User: The target is a type II toxin-antitoxin system RelE/ParE family toxin from unclassified Salinisphaera.

Target sequence: MIYNVYLRRAAERDVVEAQQWYEQQQAGLAAEFNAEFNALMDRLAEAPFLYPQKYRGVRRAVLRRFPFLIWYQVQESRITILACTHGKANPIKLPSRLR

Starting minibinder: QKFILIIKTKYKIFQLERINYYAEKNPEVASLLQAYLNEDDDDDDEEEKDRKFQALVEKVEAAVAAAQ

Predicted starting complex, target first:
């Protein structure tokens, strides 16, 4: 079974912010973040139920080398990336972002 | 169409990194990127989302060319 992976705009914004932050820390670090992100997208496309649910059908994956959490849901043959949050992000805002 | 769909996501991630590079140096690119990111796409289907992203890419390329 092959799933379509796409990012909603809020998740694109999260990725852009992470890319900007990492590249400011060190040239080339955003590309490493992107490689890890893309590798996770490959894993999700092959095995979308690999990571457990956290909220009403919303699942949480983790990047291996970066302290980021990837929030996604699976509907039919589609995987929607809802958010890409730093592990130290304010937990009070998470429920509103996952809607 | 397995590889085509995965390539679209990876293409987007690559293009966002490239656009970020230009945005740091070019205020028009930064403005284009911010306007795109501020738009809600909850009601857009996949084709509309793809069209809007490609439109961003084209606008950025035009802005970069005009600055040279």
């Amino acid at each position: 079974m092959i799933y379509n992976v796409y990012l909603r705009r809020a998740a694109e914004r999260d990725v852009v912010e992470a890319q900007q932050w990492y590249e400011q820390q060190q040239a080339g670090l955003a590309a490493e973040f992107n490689a890890e992100f893309n590798a996770l997208m490959d894993r999700l496309a092959e095995a979308p139920f690999l990571y457990p649910q956290k909220y009403r059908g919303v699942r949480r994956a983790v990047l291996r080398r970066f302290p980021f959490l990837i929030w996604y849901q699976v509907q039919e043959s589609r995987i929607t990336i809802l958010a890409c949050t730093h592990g130290k992000a304010n937990p009070i805002k998470l429920p509103s972002r996952l809607r | 169409q397995k590889f085509i769909l995965i390539i679209k996501t990876k293409y987007k991630i690559f293009q966002l990194e490239r656009i970020n590079y230009y945005a740091e140096k070019n205020p028009e690119v930064a403005s284009l990127l911010q306007a795109y990111l501020n738009e809600d796409d909850d009601d857009d289907d996949e084709e509309e989302k793809d069209r809007k992203f490609q439109a961003l890419v084209e606008k950025v390329e035009a802005a970069v060319a005009a600055a040279q």

Expert: Every structure and binding outcome discussed here is a computational prediction, not a measurement.

User: The first mutant changes the binder's L to F at position 33 and E to L at position 46. L33 grazes target V16 and Q20; E46 salt-bridges target R78. Is it stronger or weaker than the start?

Expert: Neither; predicted binding is equivalent, so the start remains the incumbent. F33 rests against target V16 and L46 against target Y6, perhaps offsetting the lost salt bridge.

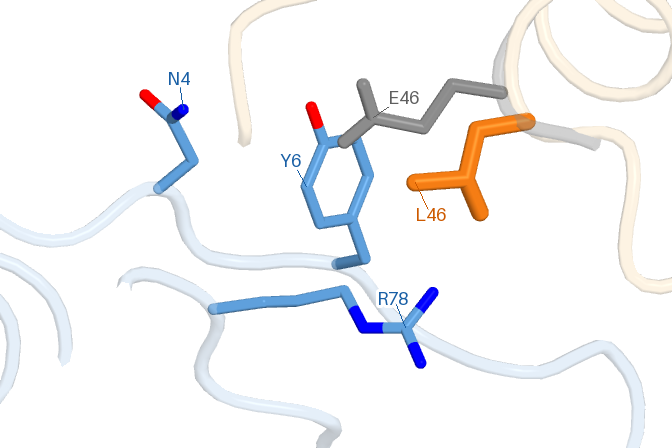
E to L at position 46 (old side chain gray, new orange), with target N4, Y6 and R78 in blue. Dashes in these pictures mark polar contacts in a single prediction; the text counts only contacts that most of the models share.

User: Take K to Y at position 10 and I to W at position 13. K10 contacts target N38 and D42; I13 packs against target V15, N34 and F37. True or false: this favors binding.

Expert: False; predicted binding is far worse. No reliable pose emerges, so lost charge pairing and crowding are only possible explanations.

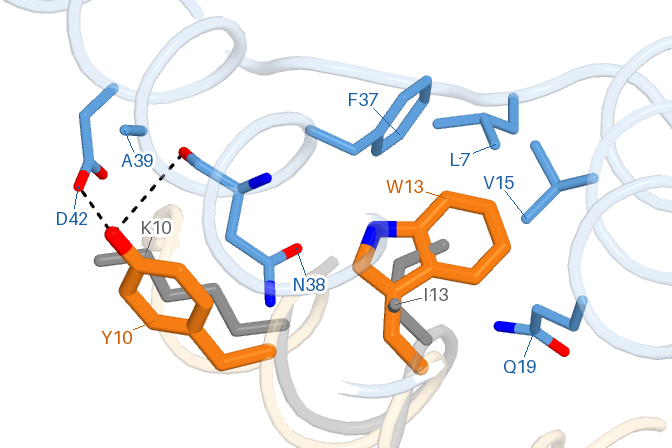
K to Y at position 10 and I to W at position 13, near target V15, F37 and D42.

User: Do E to Q at position 17 and Y to I at position 36 make a better binder? E17 touches target Q19, A31 and N34; Y36 packs against and hydrogen-bonds to target R9 and E12.

Expert: No, a far worse one in the prediction. Q17 retains the bond to target N34, but I36 keeps only a backbone bond to target R9. Losing tyrosine's ring and hydroxyl is the likelier cause.

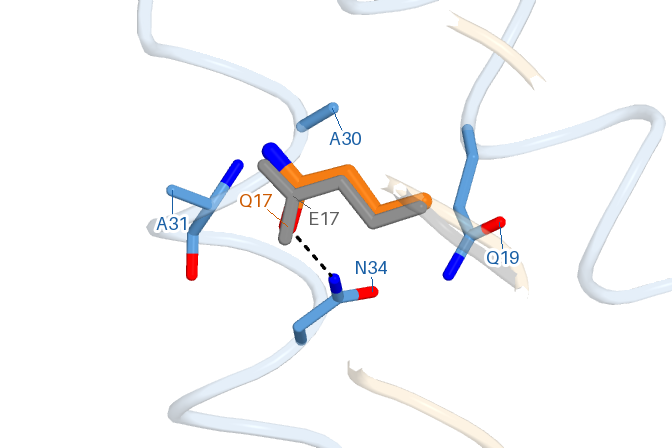
E to Q at position 17, near target Q19, A31 and N34.

User: Do I to K at position 13 and E to V at position 17 reduce affinity? Both original residues contact target Q19 and N34.

Expert: Yes, predicted affinity falls sharply, with no dependable pose. Burying lysine's charge beside target V15 and F37 may be costly.

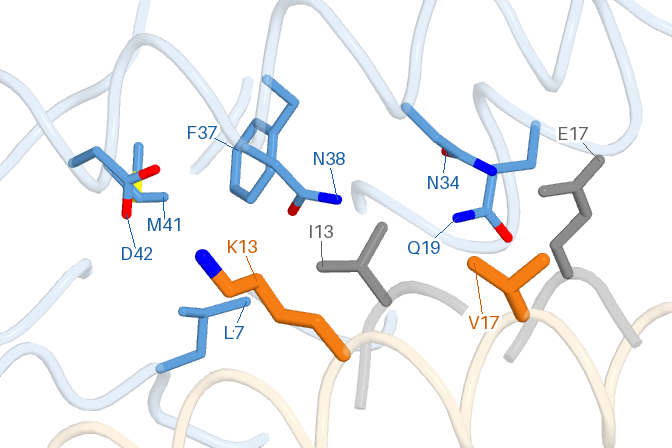
I to K at position 13 and E to V at position 17, near target Q19, N34 and F37.

User: In the first helix, consider T to A at position 9 and L to F at position 16. T9 hydrogen-bonds to target V5's backbone; L16 touches target V16. Stronger or weaker?

Expert: Stronger, as modelled, and this becomes the incumbent. A9 packs against target M41, while F16 spans target E12 and V16. Better nonpolar packing may explain the gain, though neither change is isolated.

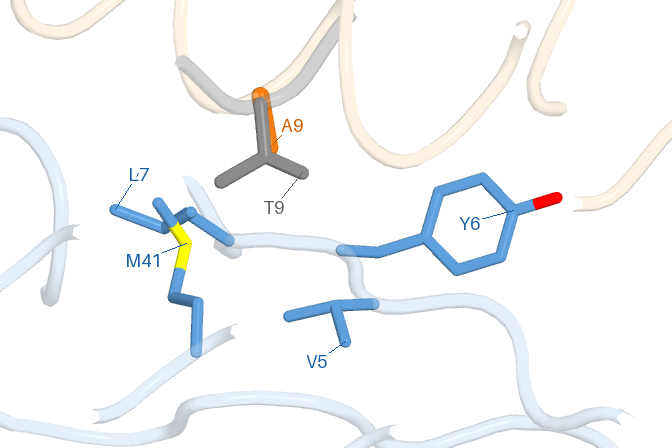
T to A at position 9, near target V5 and M41.

User: True or false: I to Y at position 13 and F to K at position 16 favor binding. I13 sits against target V15, N34 and F37, and F16 against target E12 and V16.

Expert: False; predicted binding is much weaker, and the binder's placement is uncertain. Both changes add polarity where nonpolar side chains seem to fit.

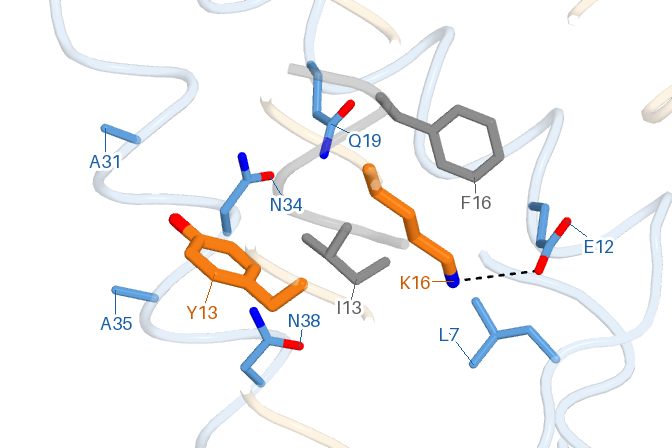
I to Y at position 13 and F to K at position 16, near target E12, Q19 and N34.

User: Do Q to L at position 1 and E to D at position 17 improve the binder? Q1 brushes target N4; E17 meets target Q19, A31 and N34.

Expert: No, it is predicted to be no different. L1 has no lasting contact, and the shorter D17 keeps the hydrogen bond to target N34, so little of value seems lost.

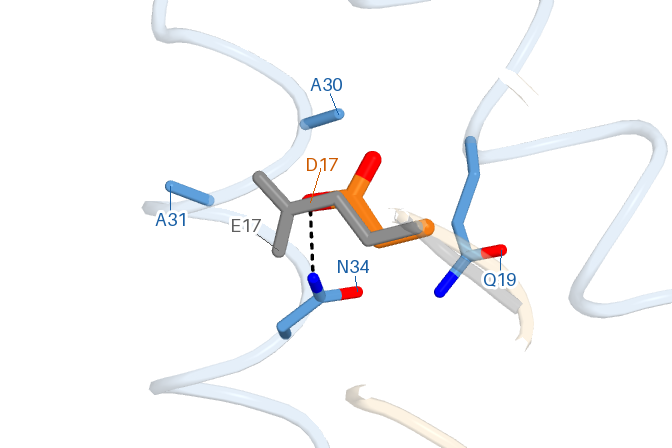
E to D at position 17, near target Q19, A31 and N34.

User: Do L to D at position 5 and L to W at position 37 reduce affinity? L5 touches target N4 and Y6; L37 lies against target E12, R13 and V16.

Expert: Yes, computed affinity drops greatly. D5 loses target Y6. W37 reaches target R9 but loses the backbone bond to target R13, and binder Y36 sheds some contacts, suggesting that the bulky ring disturbs its neighbor.

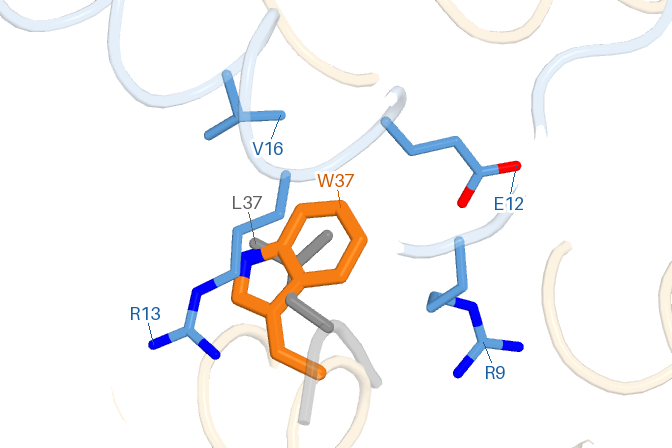
L to W at position 37, near target R9, E12, R13 and V16.

User: Next come Y to N at position 36 and K to N at position 52. Y36 grips target R9 and E12; K52 skims that arginine. Stronger or weaker?

Expert: Far weaker, by prediction. N36 retains only a backbone bond to target R9, and binder E39 and D41 lose theirs, although binder D43 gains one. The tyrosine probably helps organize this acidic loop around the arginine.

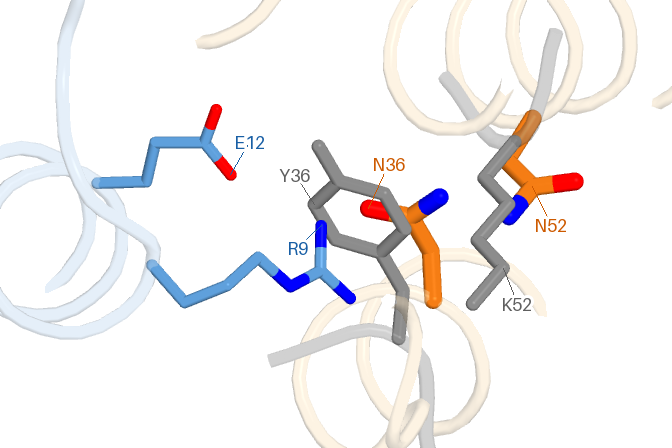
Y to N at position 36 and K to N at position 52, near target R9 and E12.

User: True or false: L to R at position 5 and N to Y at position 20 favor binding. L5 contacts target N4 and Y6; N20 hydrogen-bonds to target V16, Q19 and Q20.

Expert: False; they are expected to disfavor it. R5 loses target Y6, and Y20 rests on target Q20 without those hydrogen bonds. The new charge or the added bulk could be responsible.

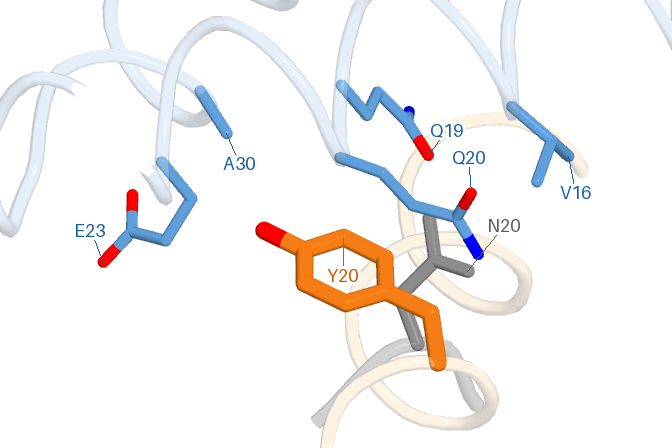
N to Y at position 20, near target V16, Q19 and Q20.

User: Starting from those same contacts, do L to F at position 5 and N to G at position 20 make a better binder?

Expert: No, predicted binding is about the same. F5 keeps target N4 and Y6, while G20 hardly reaches target Q20. The asparagine's hydrogen bonds appear dispensable, unless F5 compensates.

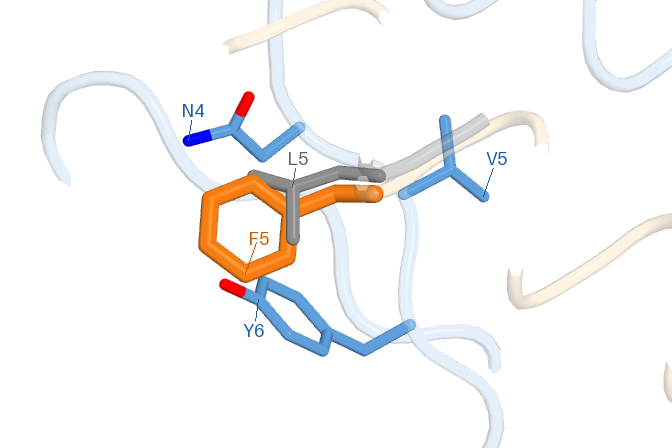
L to F at position 5, near target N4 and Y6.

User: Do F to T at position 3 and L to A at position 5 reduce affinity? F3 has no stable contact; L5 touches target N4 and Y6.

Expert: No, they raise predicted affinity, giving a new incumbent. T3 hydrogen-bonds to target N4, A5 keeps both contacts, and binder I6 gains target V5 and M41. Together, the smaller side chains may let the binder settle against the target's strand.

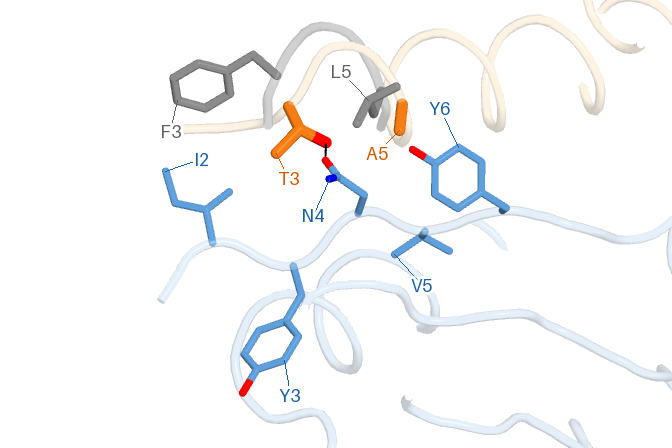
F to T at position 3 and L to A at position 5, near target N4, V5 and Y6.

User: Consider E to R at position 24 and L to M at position 37. E24 has no lasting partner; L37 contacts target E12, R13 and V16. Stronger or weaker?

Expert: Neither, as modelled, so the incumbent stays. R24 only grazes target E23, and M37 reproduces leucine's contacts, plausibly because it is similarly sized and nonpolar.

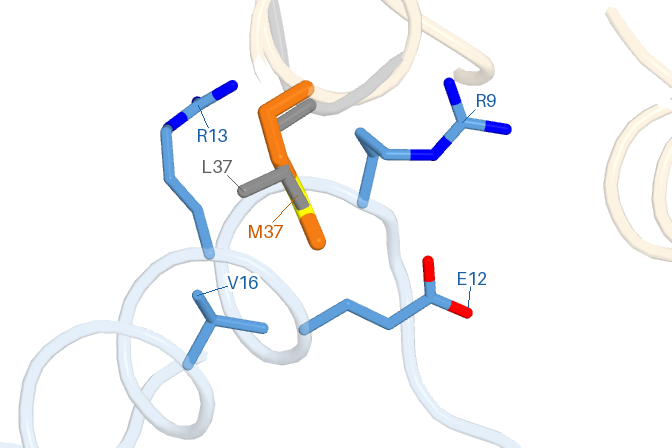
L to M at position 37, near target E12, R13 and V16.

User: True or false: A to L at position 5 and I to W at position 13 favor binding. A5 touches target N4 and Y6; I13 meets target V15, Q19, N34 and F37.

Expert: False; predicted binding suffers badly. W13 gains target L7 and N38 but loses Q19 and N34. L5 misses target Y6, and binder I6 loses its packing. Since earlier incumbents tolerate L5, tryptophan probably wedges the helix away.

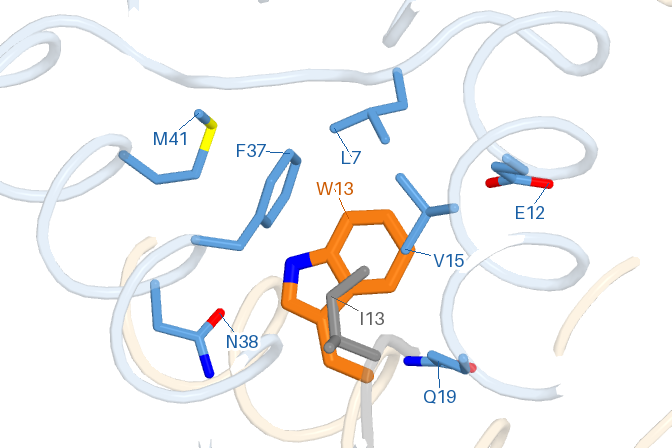
I to W at position 13, near target L7, V15, F37 and N38.

User: Do F to L at position 16 and Y to K at position 36 improve the binder? F16 covers target E12 and V16; Y36 holds target R9 and E12.

Expert: No, it is predicted to be far worse. L16 touches only target V16. K36 salt-bridges target E12 but abandons target R9, suggesting that a charge pair cannot replace the ring.

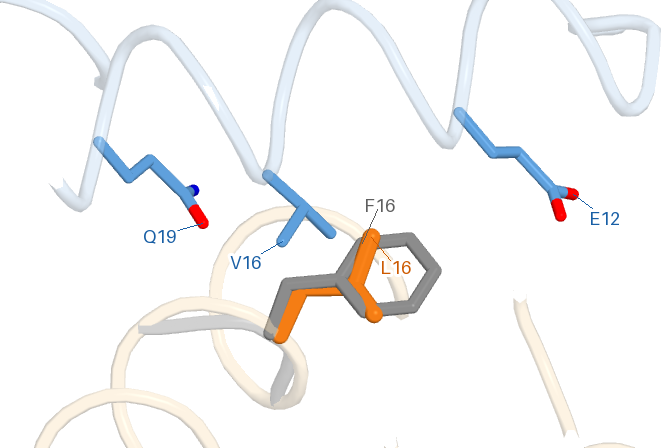
F to L at position 16, near target E12 and V16.

User: Do A to W at position 5 and A to W at position 9 reduce affinity? A5 contacts target N4 and Y6; A9 contacts target M41.

Expert: Yes, computed affinity falls. W9 reaches target V5, N38, M41 and D42, but W5 finds no stable contact and binder I6 loses its packing. The large rings likely prevent a close fit.

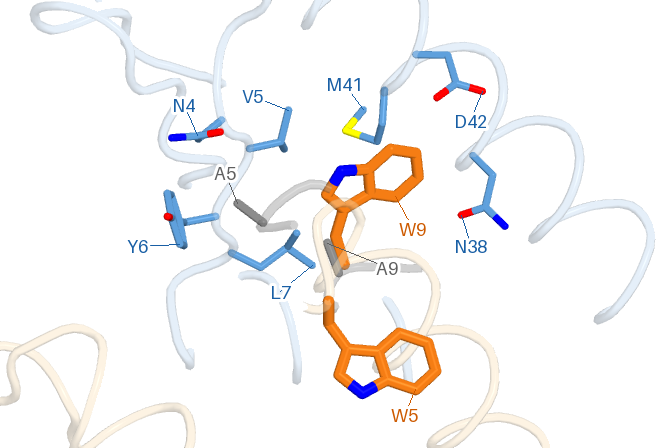
A to W at positions 5 and 9, near target N4, Y6 and M41.

User: Now pair F to L at position 16 with E to R at position 24. F16 touches target E12 and V16; E24 touches nothing consistently. Stronger or weaker?

Expert: Neither; predicted binding is equivalent. L16 keeps both contacts here, and R24 brushes target E23. Leucine seems adequate, which points to K36 as the problem in the earlier pairing.

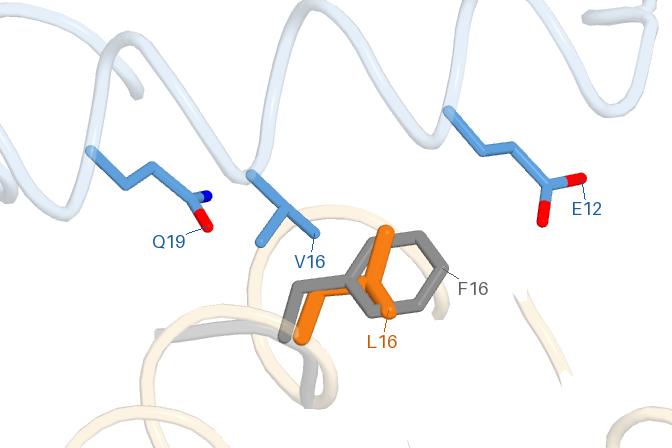
F to L at position 16, near target E12, V16 and Q19.

User: True or false: I to L at position 13 and E to Q at position 17 favor binding. I13 packs against target V15, N34 and F37; E17 contacts target Q19, A31 and N34.

Expert: False; predicted binding is essentially unaffected. Both replacements preserve those contacts, probably through their similar shapes. Tolerance of Q17 also implicates I36 in their earlier joint loss.

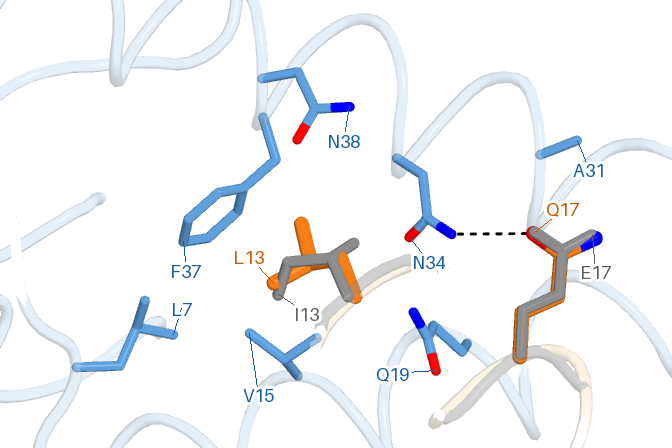
I to L at position 13 and E to Q at position 17, near target V15, N34 and F37.

User: Do E to Q at position 17 and E to K at position 24 make a better binder? E17 meets target Q19, A31 and N34; E24 lacks a regular partner.

Expert: No, it is no different in the prediction. Q17 instead hydrogen-bonds to target E23, which K24 scarcely reaches. Position 17 appears adaptable in its polar partners.

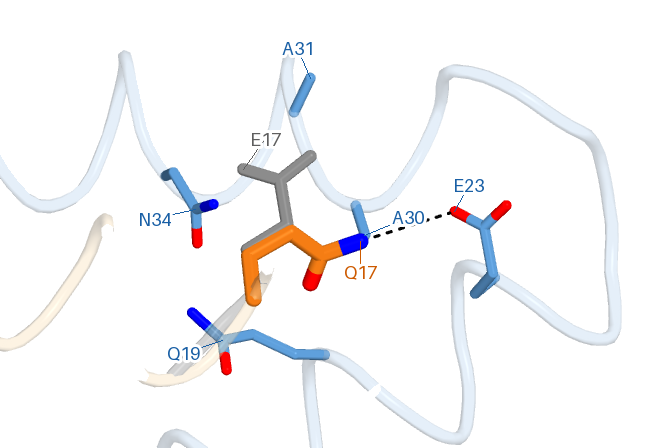
E to Q at position 17, near target Q19, E23 and N34.

User: Which design is best overall?

Expert: The incumbent, carrying F to T at position 3, L to A at position 5, T to A at position 9 and L to F at position 16. It is predicted to bind far better than the start, with a confidently modelled interface.

Final sequence: QKTIAIIKAKYKIFQFERINYYAEKNPEVASLLQAYLNEDDDDDDEEEKDRKFQALVEKVEAAVAAAQ

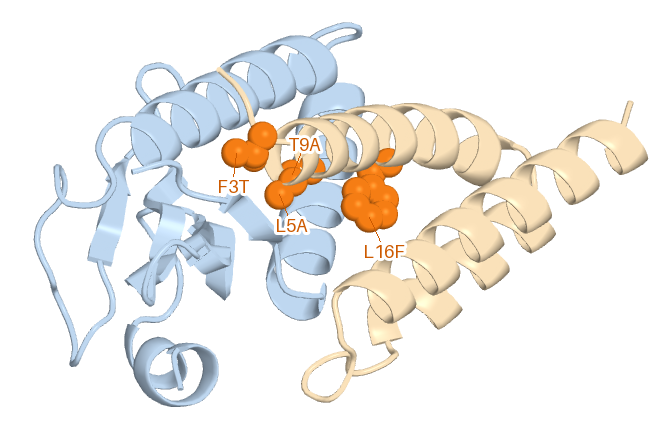
The final complex, with the target pale blue, the binder pale orange and the changed side chains as orange spheres.

User: What does this target want from a binder?

Expert: The predictions favor a close-fitting first helix, with small residues at binder positions 5 and 9, I6 against target V5 and M41, and the preceding T3 bonded to target N4. Position 13 suits isoleucine or leucine against target V15 and F37, and position 16 suits phenylalanine or leucine over target V16. Binder K10 and K12 pair with target D42 and E12.

In the second helix, they favor tyrosine at position 36 against target R9 and E12, with leucine or methionine at 37. The binder's acidic E39 and D41 also hold that arginine. Positions 17 and 24 accept several polar residues.

Because the changes come in pairs, individual preferences are inferences. Still, the predictions argue against replacing Y36, putting an aromatic or lysine at 13, placing a charge at 5, or crowding 5, 9 or 37 with tryptophan.